The target was glutaredoxin, or possibly one domain of it: MTETVKVTITQFKWAGKLGPFRIKTTCNECDLTTTILNGLMVNELKDKNVDLEIKPWLDNLFYCLLRGAWHAPIVMVNGKKFHQFSYRQPLFNKQKLLELVDSLGKEG

The starting binder was a nanobody (VHH) of 116 residues: QVQLVESGGGLVQPGGRLRLSCAASGFTFSKHPMQWYRQSPGTERELVAAISSDGGLTDYGDSVKGRFTISRDNAKTTVYLEMNSLKPEDTATYYCSADEDYKQYWGRGTQVTVSS

Folding the sequences together gives this model.
């Protein structure tokens, strides 16, 4: 008997409340990350026990900082930082994410 | 209503070149990243290329990196895929895709066949 464990992928993008204003993202890296993740959900991850959440970083600032994530776009898997923006690697590695999701889905 | 219409596919010899186009409508094109996917019979769809809304950032699948180039013309609401050094393994239906309001939209696809 094989049970798959639910895996939650969470992206934090540059957005959220800053004082009386709500900031909409203009970060190209954030938007592209979202688009790639949405594509994975309907293709490579379509039949896997995976949820995707997209959240504004500014509304989740302390949550992210406590997990070492301080530069959007941020990708977390089961609440653990998988990737965050750097000039050397502005986008997450798709193959590594898929491998991690498969590994975590088998653990139960 | 989001519409994506791919064109430019066809039969080409190995080593050849094709340029795919995807005409988009029904959304604010300049505000949305675009993707190309492909699917061969018996396989899952795979990401070929992705491009940011302003065109400044791109990403590619490992098997096409260095041979394919994604670009966009926001004034014409069109995204392109320039395919060079085509190989038989590039044979697939190529789909244009857009992300709008938490939904992934797809075109009907255009067939690319690389065969001698």
């Amino acid at each position: 008997m094989t049970e798959t464990v639910k895996v939650t992928i969470t992206q934090f993008k540059w957005a959220g409340k800053l004082g009386p204003f709500r900031i909409k993202t203009t970060c190209n890296e954030c938007d592209l990350t979202t688009t790639i993740l949405n594509g994975l959900m309907v293709n490579e991850l379509k039949d896997k026990n995976v949820d995707l959440e997209i959240k504004p970083w500014l509304d989740n600032l302390f949550y992210c900082l406590l997990r070492g994530a301080w530069h959007a776009p941020i990708v977390m898997v089961n609440g653990k930082k998988f990737h965050q923006f750097s000039y050397r690697q502005p986008l997450f590695n798709k193959q590594k994410l898929l491998e991690l999701v498969d590994s975590l889905g088998k653990e139960g | 209503q989001v519409q994506l219409v791919e064109s430019g596919g066809g039969l080409v010899q190995p080593g050849g070149r094709l340029r795919l186009s995807c005409a988009a409508s029904g959304f604010t094109f300049s505000k949305h990243p675009m993707q190309w996917y492909r699917q061969s019979p018996g396989t899952e769809r795979e990401l070929v290329a992705a491009i940011s809304s302003d065109g400044g950032l791109t990403d590619y699948g490992d098997s096409v990196k260095g041979r394919f180039t994604i670009s966009r013309d926001n004034a014409k609401t069109t995204v392109y895929l320039e395919m060079n050094s085509l190989k038989p393994e590039d044979t697939a239906t190529y789909y244009c895709s857009a992300d709008e309001d938490y939904k992934q939209y797809w075109g009907r696809g255009t067939q690319v066949t690389v065969s001698s």

The site lay mainly along the target helix that begins at Asn28. The nanobody's CDR2 met target Asn28, Glu29 and a hydrophobic patch formed by Leu32, Ile36 and Leu91. CDR1 and CDR3 lay around target Thr35, and framework residues reached target Gly39, Asn43 and Lys94.

All structures and judgements of binding here came from computation, not experiment. Residues are numbered sequentially along each chain rather than by an antibody scheme. Each step made two mutations in the current lead, the best nanobody up to that point.

Step 1 made Gly56→Asp + Asp59→Tyr in CDR2. Gly56 had no stable contact, and Asp59 rested against target Leu91. The variant ranked better and became the current lead. Tyr59 lay against target Ile36, Leu91 and Lys94 and hydrogen-bonded to the Lys94 backbone, while Asp56 formed no lasting contact. Binder Tyr37 and Leu47 also gained hydrogen bonds. The ring plausibly covered the hydrophobic patch more fully, although its effect was not separated from that of Asp56.

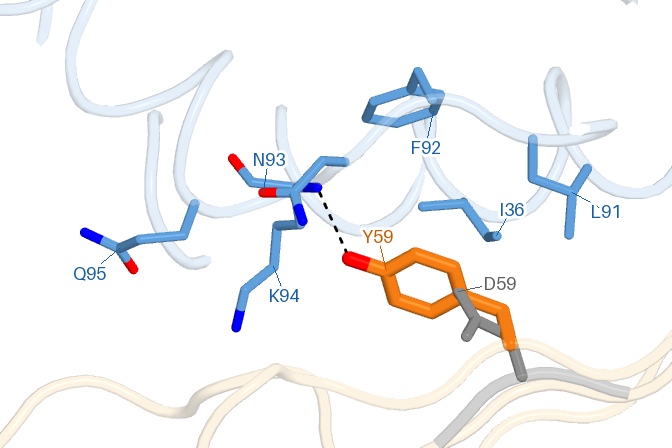
Asp59→Tyr near target Ile36, Leu91 and Lys94, with the old side chain gray, the new one orange and target residues blue. Each close-up shows one of several predicted models, with close polar atoms joined by dashes; the discussion ignores those that don't recur across predictions.

Step 2 tried Leu57→Pro + Tyr59→Ile. In CDR2, Leu57 touched target Glu29, Leu32, Pro90 and Leu91, beside the surface covered by Tyr59. The pair ranked far worse and was dropped. No reliable complex was predicted; proline may have distorted the loop while isoleucine lacked the ring's reach.

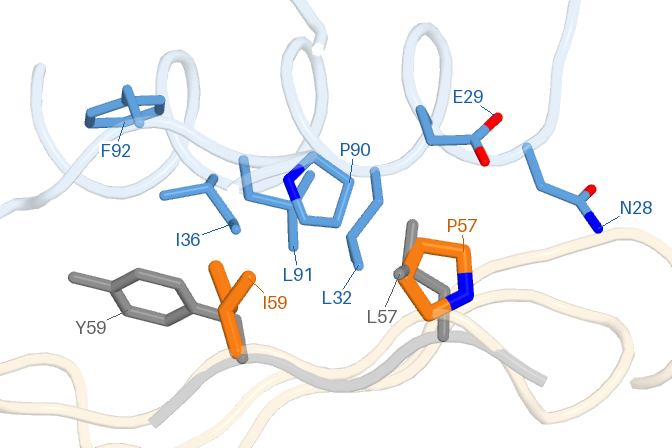
Leu57→Pro + Tyr59→Ile, overlaid on the earlier pose, near target Leu32, Ile36 and Leu91.

Step 3 combined Pro33→Arg + Tyr59→Asp. Pro33, in CDR1, sat against target Asp31, Leu32 and Thr35, and Tyr59 against target Ile36, Leu91 and Lys94. By the model, this variant was far less likely to bind, and its placement was uncertain. Arginine may have been too bulky so close to the helix, though the loss of the ring could also have contributed.

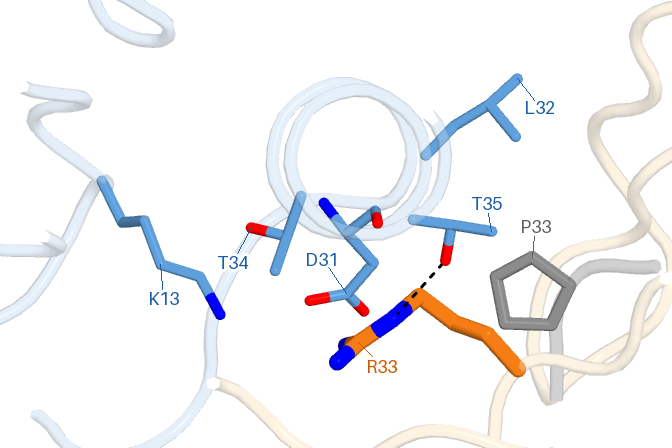
Pro33→Arg beside target Asp31, Leu32 and Thr35.

In step 4, Ser53→Phe + Leu57→His replaced a CDR2 serine that grazed target Asn28 and the leucine lying on target Leu32 and Leu91. The result was far inferior by the score and had no well-defined binding mode. A more polar histidine may have suited the leucine patch poorly, or the phenyl ring may have crowded the start of the helix.

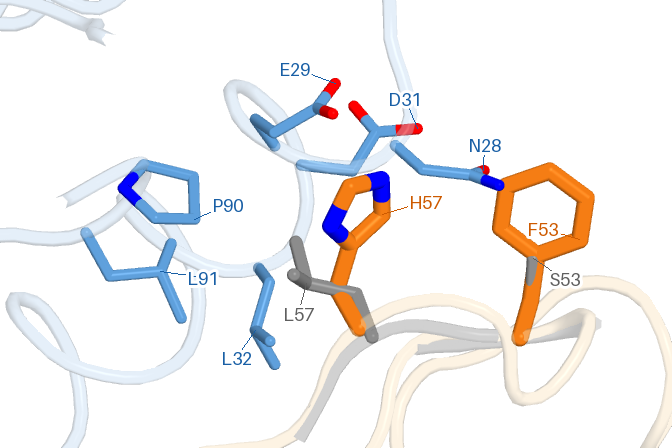
Ser53→Phe + Leu57→His, overlaid on the earlier pose, near target Asn28, Leu32 and Leu91.

Step 5, Tyr59→Asp + Asp99→Phe, removed the ring on target Ile36, Leu91 and Lys94, along with a CDR3 side chain hydrogen-bonded to target Asn38. The combination was predicted to be very harmful. The model could not place the nanobody reliably, perhaps because two separate points of attachment had changed at once.

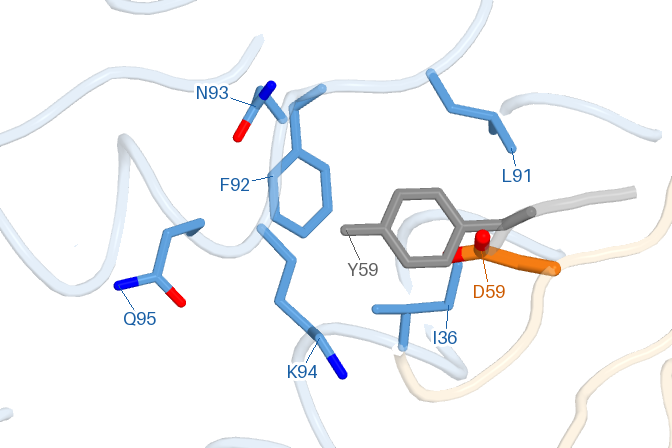
Tyr59→Asp beside target Ile36, Leu91 and Lys94.

Step 6 introduced Ala50→Thr + Ile51→Arg in CDR2, where Ala50 touched target Ile36 and Ile51 only brushed target Leu32. It ranked far worse, leaving no dependable structure to inspect. Threonine may not have fitted the alanine's space, and arginine may have disturbed a position that usually faces the nanobody's core.

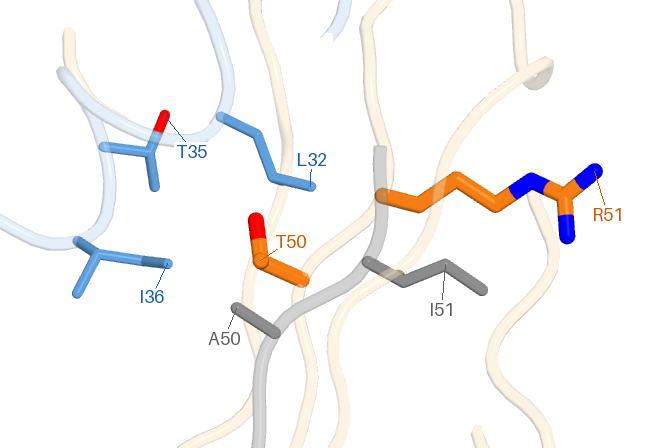
Ala50→Thr + Ile51→Arg near target Leu32, Thr35 and Ile36.

Step 7 made Gln35→Asn + Asp54→Glu. Binder Gln35, in CDR1, hydrogen-bonded to the backbone of target Thr35, and binder Asp54, in CDR2, to target Asn28. The model judged the variant far less likely to bind and settled on no clear pose. Both mutations kept the functional group but changed its reach, suggesting that at least one of these bonds depended on side-chain length.

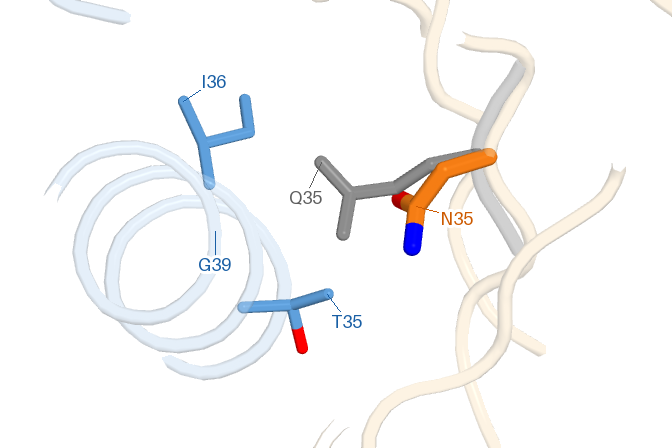
Gln35→Asn, overlaid on the earlier pose, near target Thr35, Ile36 and Gly39.

In step 8, Pro33→Asn + Ser52→Val altered the proline on target Asp31, Leu32 and Thr35 and a CDR2 serine resting on target Asn28. This pair was far inferior by the score. Its contacts could not be assigned, but a branched valine with no hydroxyl may have been a poor neighbor for the target's asparagine.

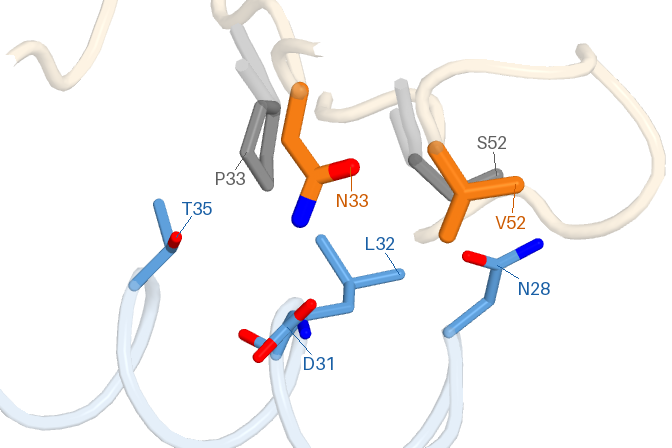
Pro33→Asn + Ser52→Val near target Asn28, Asp31, Leu32 and Thr35.

Step 9 paired Leu57→Met + Gln104→Thr. Leu57 covered target Glu29, Leu32, Pro90 and Leu91, whereas Gln104, in CDR3, only skimmed the target from Thr35 to Asn43. The variant ranked far worse, so the design from step 1 remained the current lead. With no trustworthy pose, contacts offered no explanation.

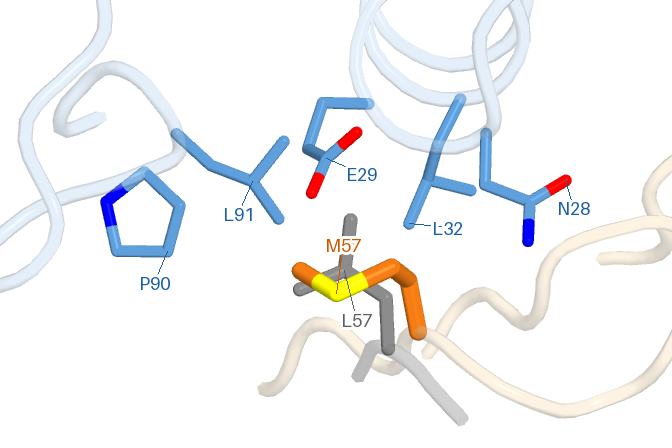
Leu57→Met among target Glu29, Leu32, Pro90 and Leu91.

Step 10, Ser53→Ile + Leu57→Ile, again changed the serine near target Asn28 and the leucine on the hydrophobic patch. It was predicted to be harmless but brought no clear gain and was not kept. Ile53 scarcely reached target Asn28, and Ile57 retained target Glu29, Leu32 and Leu91, though not Pro90. An aliphatic side chain of leucine's size apparently preserved enough of the packing.

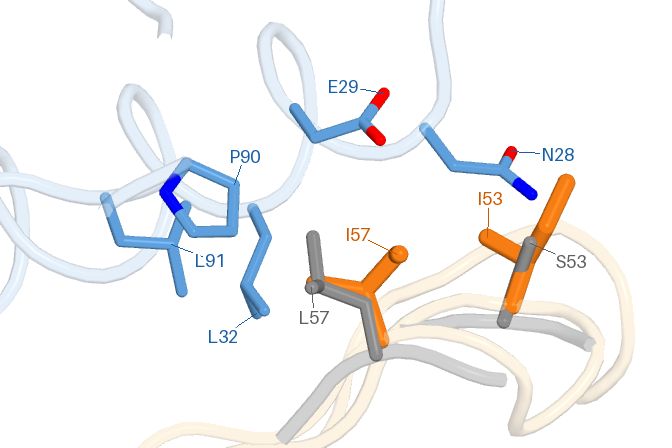
Ser53→Ile + Leu57→Ile near target Asn28, Glu29, Leu32 and Leu91.

Step 11 made Pro33→Thr + Ser53→Arg, replacing the proline against target Asp31, Leu32 and Thr35 and the serine at the edge of target Asn28. The variant was superior by the score and became the current lead. Arg53 formed a salt bridge with target Asp31, while Thr33 touched the proline's former partners only lightly. The pose shifted: framework Glu44 gained a salt bridge with target Lys46, and binder Tyr37 lost its hydrogen bonds to the target backbone. The new charge pairs probably outweighed those losses, though neither mutation was tested alone.

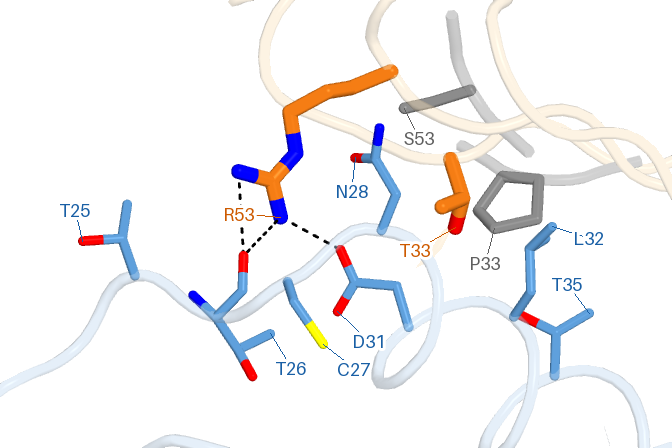
Pro33→Thr + Ser53→Arg near target Asn28, Asp31, Leu32 and Thr35.

Step 12 introduced Asp54→Phe + Asp99→Tyr. Asp54 hydrogen-bonded to target Asn28, and Asp99 by now hardly met target Thr35. This design ranked better and was carried forward. Phe54 lay against target Asn28 and bonded to it through its own backbone, while Tyr99 covered target Asp31 and Thr34. Binder Ser52 also gained a hydrogen bond to Asn28. The rings likely added packing, and removing two negative charges may have eased the approach to an acidic stretch of helix.

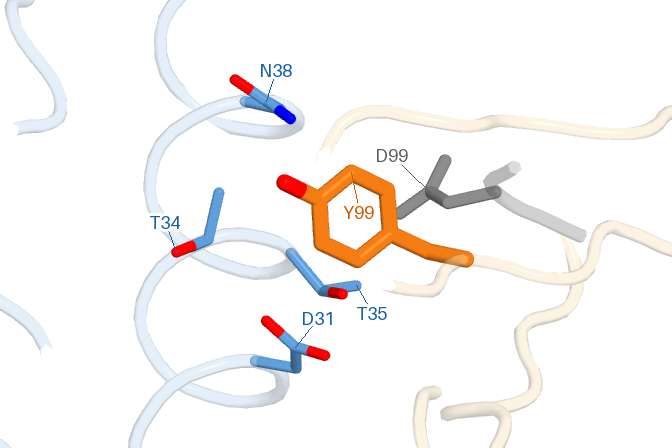
Asp99→Tyr beside target Asp31, Thr34, Thr35 and Asn38.

Step 13 tried Thr58→Ala + Tyr59→Asp in CDR2. Thr58 made glancing contact with target Leu32 and Leu91; Tyr59 touched target Ile36 and hydrogen-bonded to Lys94. By the model, the variant was about as likely to bind, and the current lead stood. Ala58 grazed target Leu32, and Asp59 stayed against Ile36 and formed a salt bridge with target Lys94, as binder Asp62 lost its own. In this setting, charge pairing and new hydrogen bonds elsewhere seemed to make up for the ring.

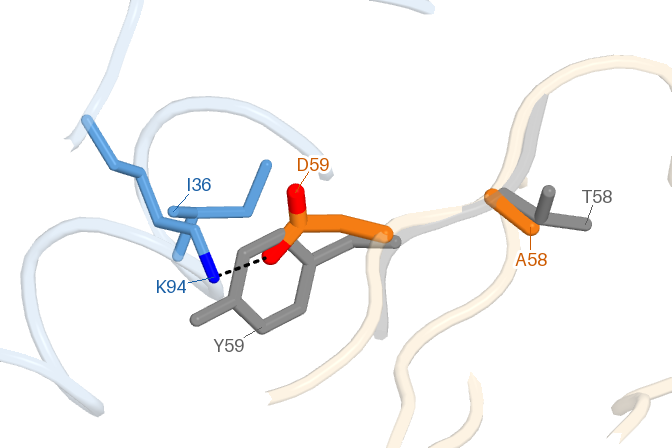
Thr58→Ala + Tyr59→Asp near target Ile36 and Lys94.

Step 14 made Arg53→Met + Leu57→Val. Arg53 paired with target Asp31 and hydrogen-bonded to target Asn28 and the Thr26 backbone, while Leu57 now touched target Glu29 and Pro90. The mutations were predicted to be very harmful, and no convincing complex emerged. Methionine cannot form the salt bridge and valine has less reach than leucine, so either could have been responsible.

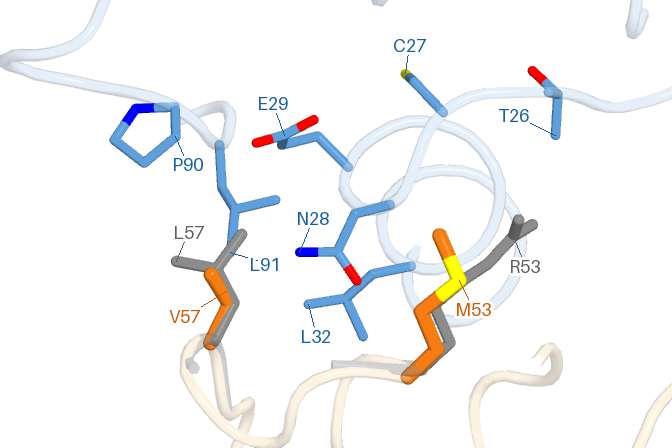
Arg53→Met + Leu57→Val, overlaid on the earlier pose, near target Thr26, Asn28, Glu29 and Pro90.

In step 15, Phe54→Asp + Asp56→Gly restored two starting residues. Phe54 lay on target Asn28, and Asp56 had by now acquired a hydrogen bond to the same residue. The variant ranked far worse. Asp54 bonded to Asn28, but Gly56 hardly reached it and binder Ser52 lost its hydrogen bond there. A thinner network around this target asparagine was the likely cause.

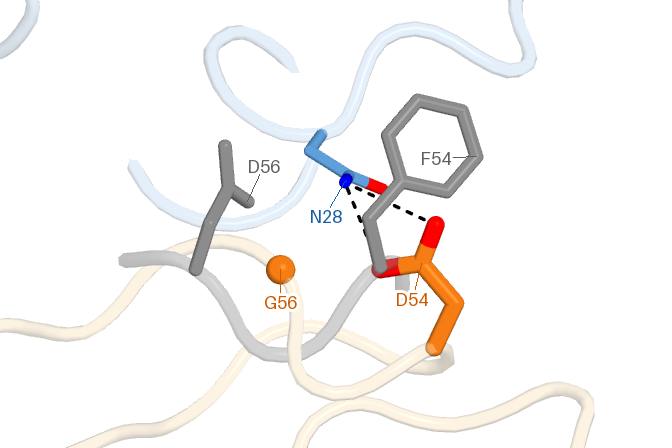
Phe54→Asp + Asp56→Gly around target Asn28.

Step 16, Arg53→Gly + Asp56→Gly, removed the arginine that engaged target Thr26, Asn28 and Asp31 and the aspartate bonded to Asn28. It was far inferior by the score. Gly53 kept only a backbone hydrogen bond to target Asn28, Gly56 had no lasting contact, and binder Ser52 and Phe54 lost their bonds to that asparagine. Besides deleting the salt bridge, the glycines may have made the loop too flexible.

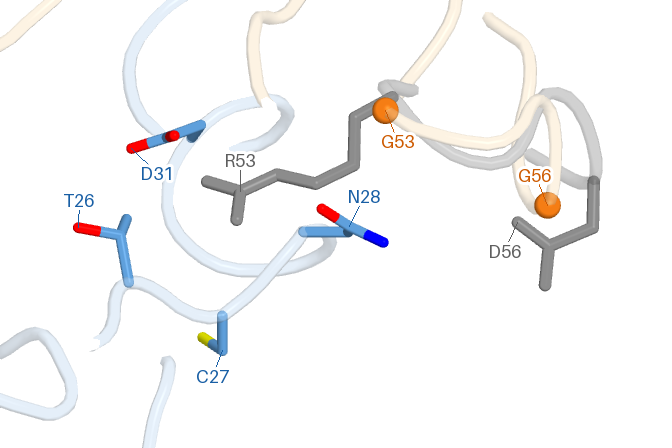
Arg53→Gly + Asp56→Gly near target Thr26, Asn28 and Asp31.

Step 17 combined Phe54→Asp + Tyr59→Asp, replacing one ring on target Asn28 and another on target Ile36 and Lys94. The model rated the variant far less likely to bind, and it was discarded. Asp54 hydrogen-bonded to target Asn28 and Asp59 touched target Ile36 and Leu91, without the salt bridge seen in step 13. Binder Ser52 again lost its bond to Asn28. Together with step 15, this cast suspicion on the loss of Phe54, although no variant isolated it.

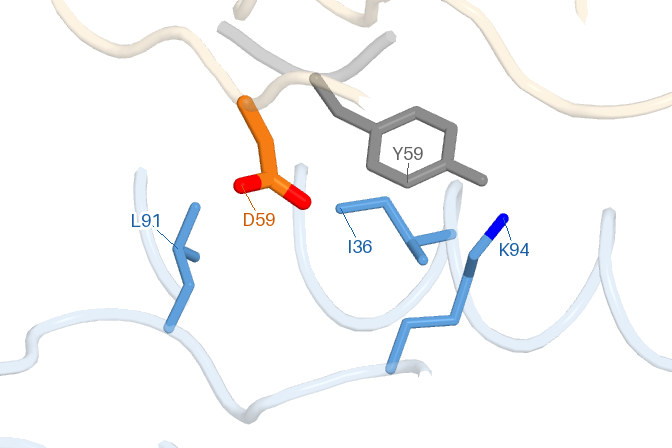
Tyr59→Asp beside target Ile36, Leu91 and Lys94.

The best design overall was that of step 12, which ranked far better than the start and had a confidently predicted interface. It carried Pro33→Thr + Ser53→Arg + Asp54→Phe + Gly56→Asp + Asp59→Tyr + Asp99→Tyr.

Its sequence was: QVQLVESGGGLVQPGGRLRLSCAASGFTFSKHTMQWYRQSPGTERELVAAISRFGDLTYYGDSVKGRFTISRDNAKTTVYLEMNSLKPEDTATYYCSAYEDYKQYWGRGTQVTVSS

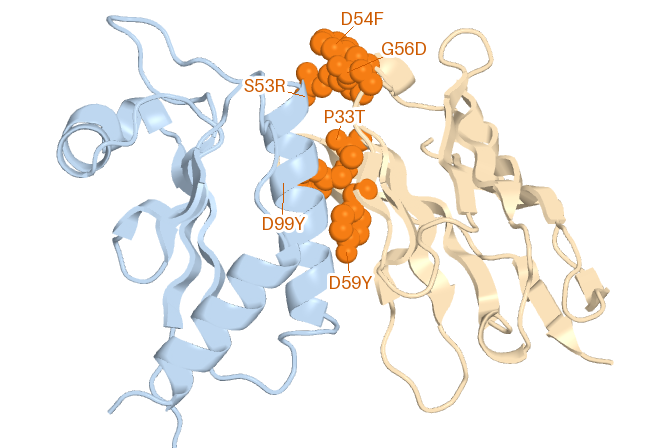
The whole final complex, with the target pale blue, the binder pale orange and side chains that differ from the start as orange spheres.

The predictions favored a binder whose CDR2 surrounded target Asn28, with a small hydrogen-bonding serine at position 52, an arginine at 53 reaching target Asp31, an aromatic ring at 54 and a hydrogen-bond acceptor at 56. Beside this cluster, they favored leucine at binder position 57, where isoleucine was also tolerated, and a residue at 59 that met both target Ile36 and Lys94. Tyrosine did this, as did aspartate in one setting.

Along the helix, the preferred design placed a compact threonine at binder position 33, glutamine at 35 and tyrosine at 99. Around the edge, binder Glu44, Asp62 and Asp101 paired with target Lys46, Lys94 and Lys13, respectively, and binder Tyr102 lay against target Lys13 and Ile54.

The predictions disfavored variants that stripped Arg53, Phe54 or Asp56 from the assembled cluster, placed proline, histidine, methionine or valine at 57, put arginine or asparagine at 33, enlarged positions 50 to 52, or shortened Gln35 while lengthening Asp54. Because every step changed two residues, these preferences applied to combinations and were less certain for any single position.